The target is inosine-5'-monophosphate dehydrogenase.

Target sequence: MRARNLMTPDPYCVTARTPVSQIMRAMLDKSISAVMVLGDDGKLIGLVSEGDLVRRQDSSHQKKVNHWLALLAEGEALNLEFLHSLQLGEQTAASVMSSPVITVEEDADLAQIADLLLKRGIKRVPVTRDGRLVGVVSRRDILRALLDQES

Starting binder sequence: SNEEEAQRLIKALRKLVAKYFKFAKTLKTLDDAQEDRKAFMSVMDMVYNYLEKLGSKSALKQYEEILKKVYEFQAENNKRLMKLEDEREAANQ

All structures and binding outcomes here are computed predictions, not measurements.

Trial 1. Are the binder changes R37K and A39R expected to enhance or reduce affinity?

Prediction: Expected to reduce it greatly. In the starting design's second helix, R37 hydrogen-bonds to the backbone of target M97, and A39 rests against target K64 and V65. The variant cannot be placed reliably on the target. Arginine may be too bulky for position 39, though the changes are not separated. The starting design remains the reference.

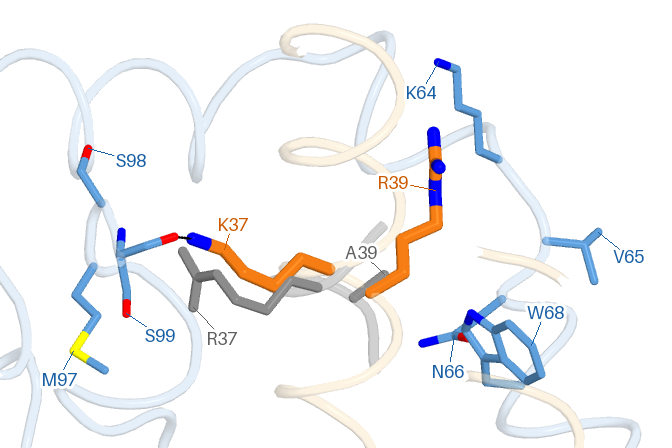
A39R and R37K, with old side chains gray, new ones orange, and target residues including K64, V65 and M97 blue. The close-ups each come from a single predicted structure, whose polar contacts are dashed; a bond that most other predictions lack is treated as absent in the text.

Trial 2. Does D45E undermine what the reference is modelled to do well?

Prediction: No, it builds on it. This second-helix position gives up a salt bridge to target R17 but keeps its hydrogen bonds to target T92 and S95. Glutamate also packs against target Q91 and S95, while binder M41 loses touch with S95. The longer side chain may fit this polar patch better. D45E joins the reference.

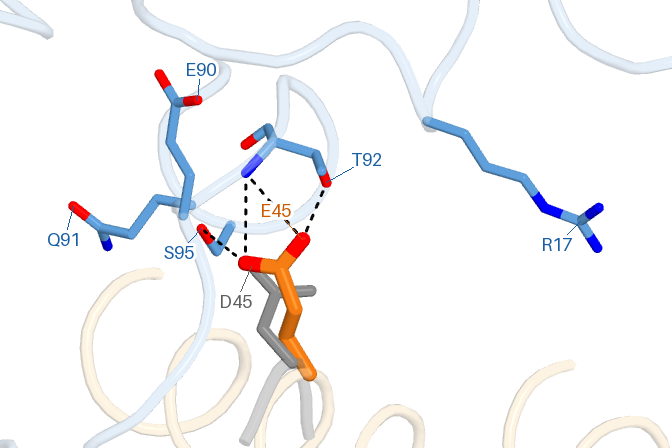
D45E beside target R17, Q91, T92 and S95.

Trial 3. Good or bad for predicted binding: R8H with R37V?

Prediction: Bad. In the first helix, H8 gains a hydrogen bond to target E76. Valine at 37, however, cannot reproduce arginine's hydrogen bonds to the backbone of target M97 and S99. Binder D36 also trades target W68 for K64, and binder L9 leaves target L72. The lost backbone bonds are a plausible cause, but neither change is tested alone.

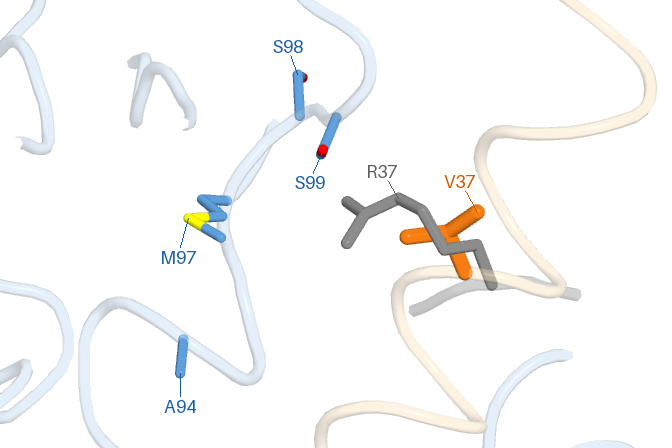
R37V near target M97, S98 and S99.

Trial 4. Could you say whether K38N with E45Y is predicted to favour binding?

Prediction: No, the pair is unfavourable. Binder K38, in the second helix, forms a salt bridge with target D52, which neutral asparagine loses. Tyrosine at 45 still leans on target T92 but lacks glutamate's hydrogen bonds to T92 and S95. Either loss could outweigh the contacts gained elsewhere.

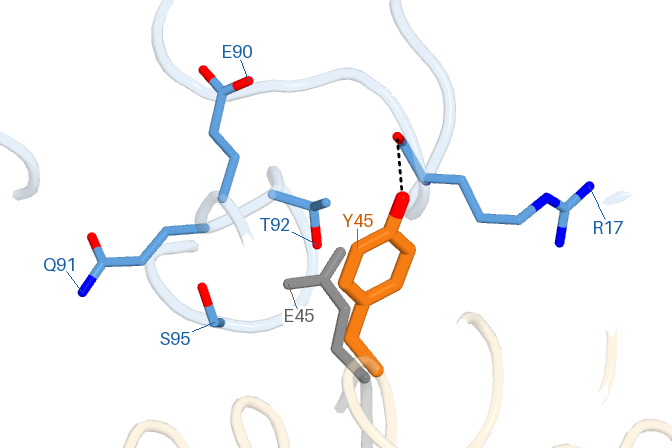
E45Y beside target Q91, T92 and S95.

Trial 5. Is N78Q expected to be affinity-enhancing or affinity-reducing?

Prediction: Expected to be strongly enhancing. This third-helix residue lies against target P100 both before and after. Glutamine's extra methylene may let it settle more comfortably on the proline ring, but the contacts do not explain so large a gain. N78Q is carried forward.

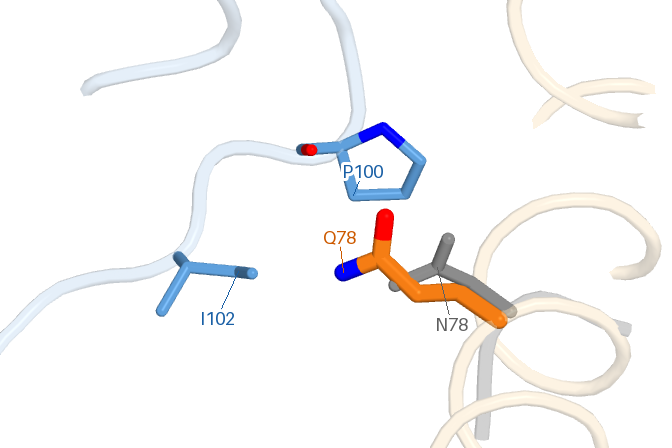
N78Q with target P100 and I102.

Trial 6. Do K53R and N77D undermine the reference's predicted binding?

Prediction: Yes, they undermine it. Neither binder K53, in the second helix, nor N77, in the third, has a lasting contact with the target. Afterwards R53 only grazes target S85, and D77 stays uninvolved. The contacts leave this decline unexplained.

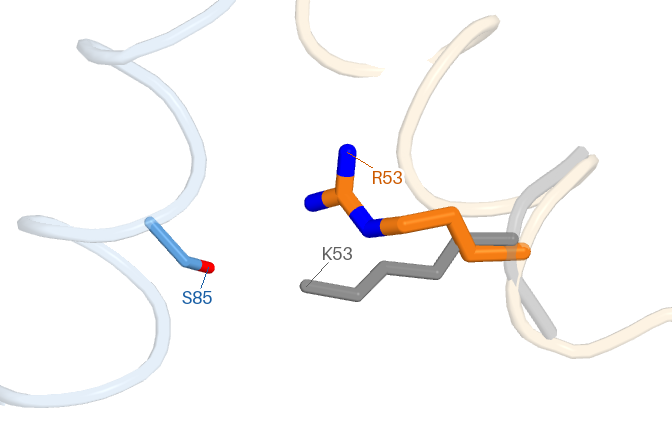
K53R near target S85.

Trial 7. Is E85R good or bad for modelled binding?

Prediction: Very bad. Binder E85, in the third helix, forms a salt bridge with target R120. Arginine hydrogen-bonds to the backbone of target K119 but sets a positive charge beside R120. Binder D86 also loses its salt bridge to K119, and binder M82 its packing on R120. Charge repulsion probably unsettles the whole patch.

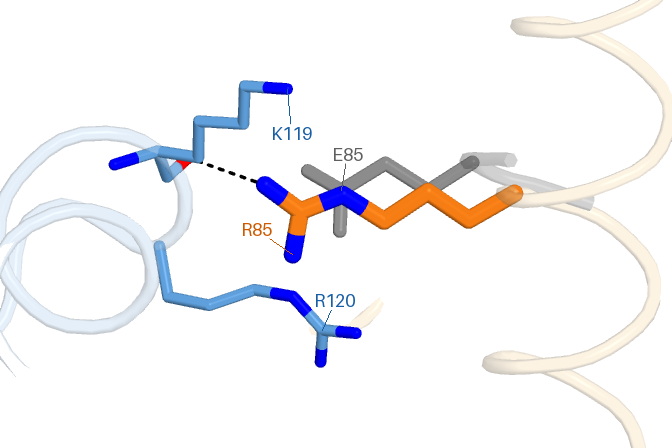
E85R beside target K119 and R120.

Trial 8. May I ask whether A12K with Y48R is expected to favour binding?

Prediction: Neutral, neither favourable nor harmful. In the first helix, position 12 exchanges packing on target E76 for contact with target L78 and a hydrogen bond to the backbone of target E74. In the second, R48 rests on target R17 as tyrosine did, despite their like charges. Neither change is kept.

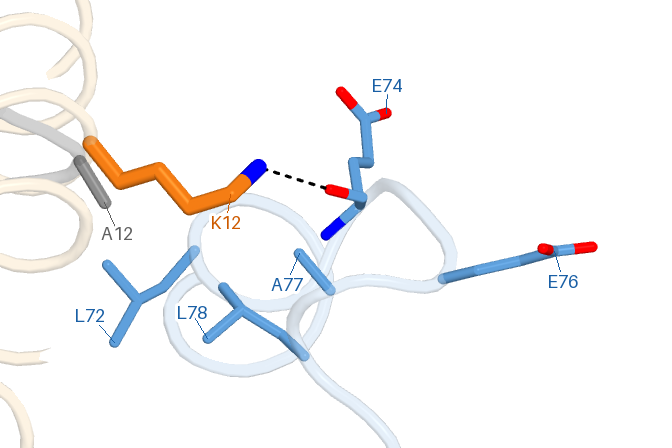
A12K among target E74, E76 and L78.

Trial 9. Should Y20W with M46Q be expected to raise or lower affinity?

Prediction: Expected to lower it sharply. Either aromatic ring at first-helix position 20 meets target W68. In the second helix, M46 touches target L86 and Q87, whereas glutamine retains only L86, and binder S42 loses its hydrogen bond to target Q91. A polar amide may suit the leucine poorly, or tryptophan may be too large; the trial cannot say which.

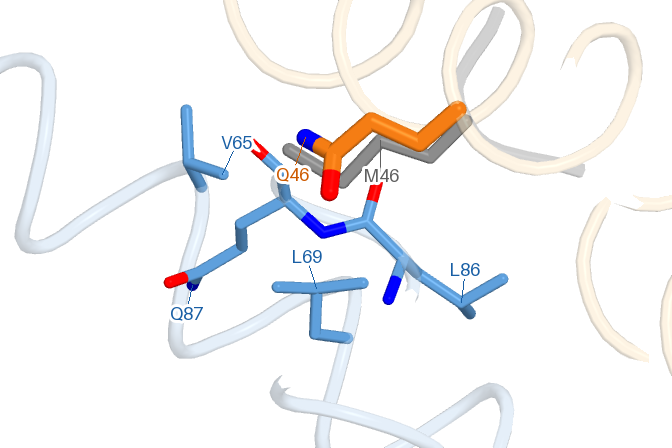
M46Q with target L69, L86 and Q87.

Trial 10. Does Y48R alone undermine what the reference is predicted to do well?

Prediction: No, it keeps pace. Arginine again takes over tyrosine's packing against target R17. Arginines can stack despite their charges, which may explain the tolerance. Set beside trial 8, this suggests that A12K also matters little. The reference keeps Y48.

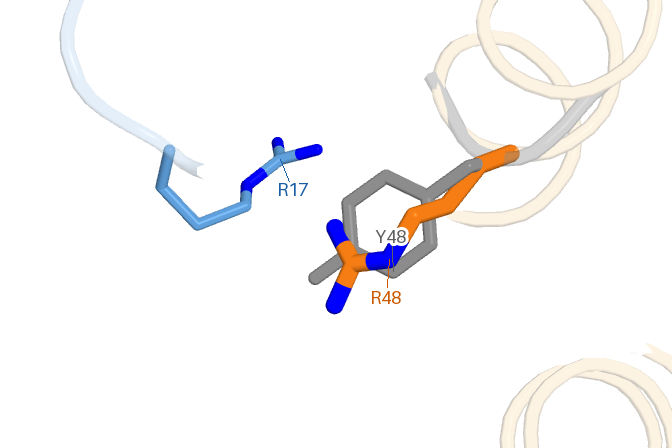
Y48R beside target R17.

Trial 11. Good or bad for computed binding: L9I?

Prediction: Bad. Binder L9, in the first helix, reaches target L72 and F82. Isoleucine keeps F82 but loses L72, and a new contact between binder E89 and target K119 does not compensate. Both side chains are hydrophobic and equal in size, so the position of the branch probably matters.

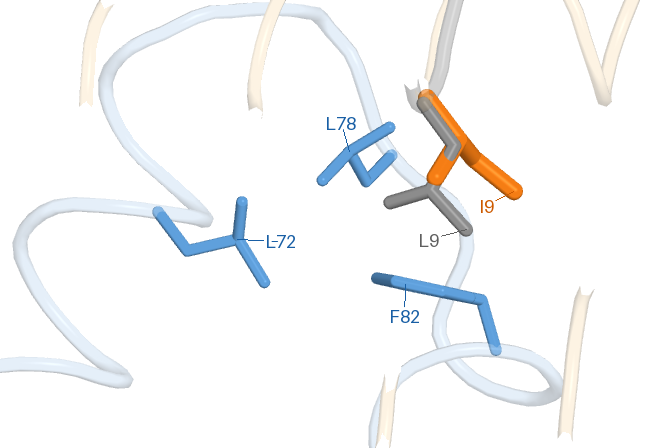
L9I among target L72, L78 and F82.

Trial 12. Could you tell me whether D36N with M82L is predicted to favour binding?

Prediction: Yes, favourable. At second-helix position 36, asparagine preserves aspartate's hydrogen bond and packing with target W68. At third-helix position 82, leucine lies against target R120 as methionine did. Binder Q78 gains a hydrogen bond to the backbone of target P100, while binder S42 loses its bond to target Q91. Removing a charge beside tryptophan could help, as could a less flexible side chain at 82, but neither change can be credited alone. Both enter the reference.

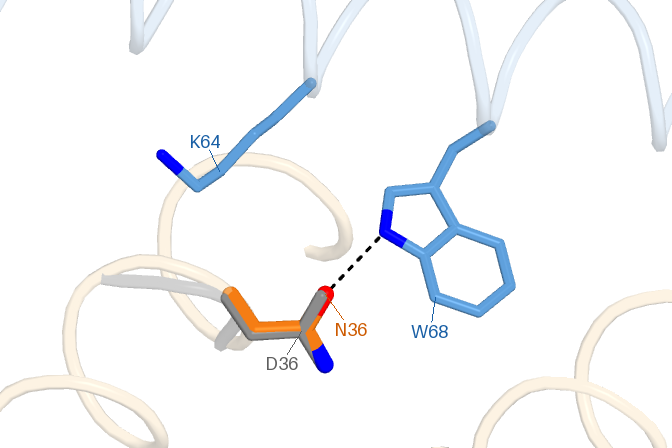
D36N beside target K64 and W68.

Trial 13. Is Q74D expected to enhance or reduce affinity?

Prediction: Expected to do neither. This third-helix position only brushes target P100 with either side chain. Binder S42 regains its hydrogen bond to target Q91 and binder V43 meets target L72, while binder R37 loses its bond to the backbone of target M97. These shifts may cancel out. The reference keeps Q74.

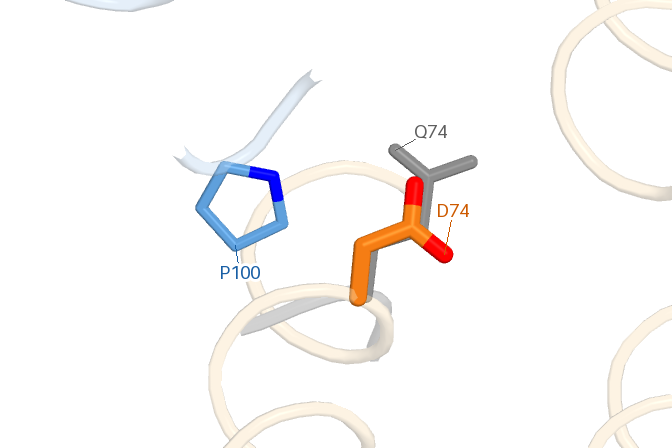
Q74D near target P100.

Trial 14. Does A39N undermine the reference's modelled hold on the target?

Prediction: Yes, it undermines it severely. Asparagine keeps alanine's contacts with target K64 and V65 and adds a hydrogen bond to target H61, yet binder N36 stops packing on target W68. Together with trial 1, this suggests that position 39 has little room for a larger, polar side chain.

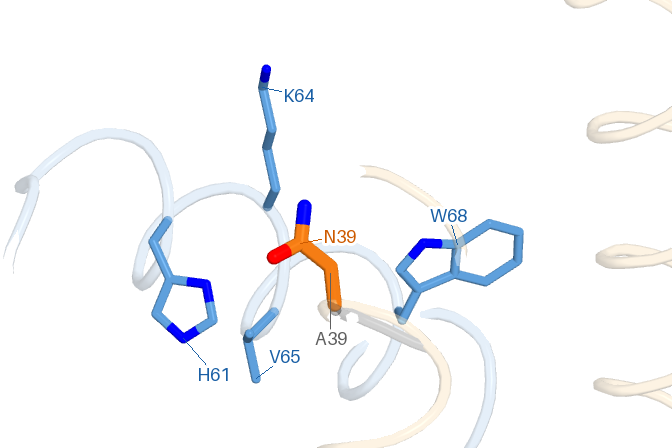
A39N among target H61, K64, V65 and W68.

Trial 15. Good or bad for predicted binding: F40R with L82T?

Prediction: Very bad. In the reference, second-helix F40 lies against target W68, and binder L82 against target R120. No dependable bound arrangement emerges for the variant, so its contacts are unknown. Replacing an aromatic ring with a charge beside W68 is a likely cause, though the smaller, polar threonine may contribute.

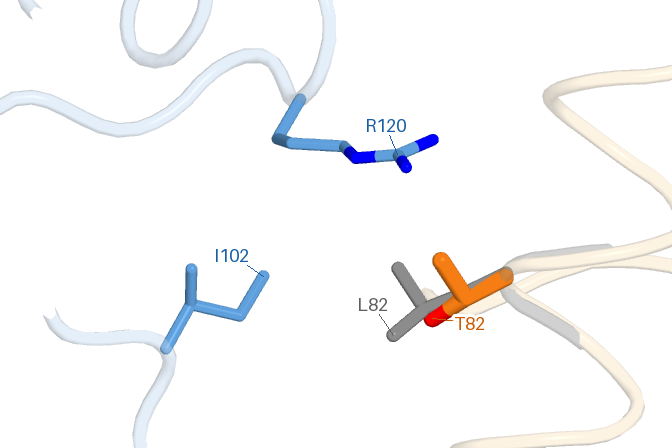
L82T, overlaid on the earlier design's pose, with target I102 and R120.

The best design overall carries D36N, D45E, N78Q and M82L, and is predicted to bind far better than the starting design.

Final binder sequence: SNEEEAQRLIKALRKLVAKYFKFAKTLKTLDDAQENRKAFMSVMEMVYNYLEKLGSKSALKQYEEILKKVYEFQAENQKRLLKLEDEREAANQ

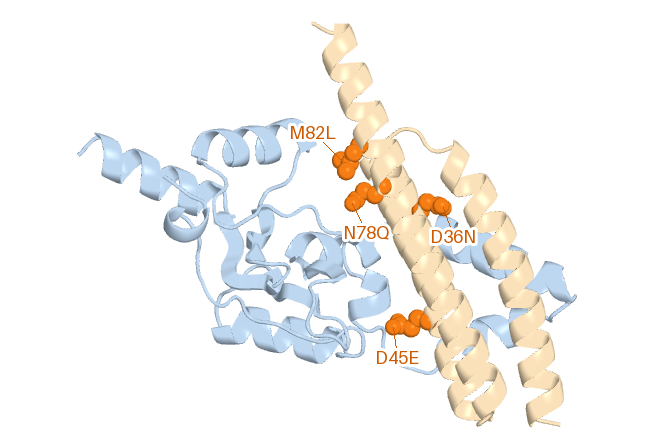
The final complex, with the target pale blue, the binder pale orange and side chains that differ from the start as orange spheres.

What does this target want from a binder?

The predictions favour a hydrophobic face around target W68, supplied by binder L16, Y20, F23, F40 and V43, with a small alanine at 39 and leucine rather than isoleucine at 9. Among the binder's polar positions, they favour glutamate at 45 against target T92 and S95, and especially glutamine at 78 against target P100. Binder R37, bonding to the target backbone, and K38, pairing with target D52, look worth keeping, as do binder N36 and L82, although that evidence comes from paired changes. Target K119 and R120 are met by acidic side chains at binder 85, 86 and 89.

Binder positions 12, 48 and 74 tolerate the replacements tried. The predictions argue against a positive charge at 85, larger polar residues at 39 and, less certainly, polar or charged replacements at 40 and 46. An added hydrogen bond does not by itself mean better predicted binding, particularly when nearby packing or charge pairing is lost.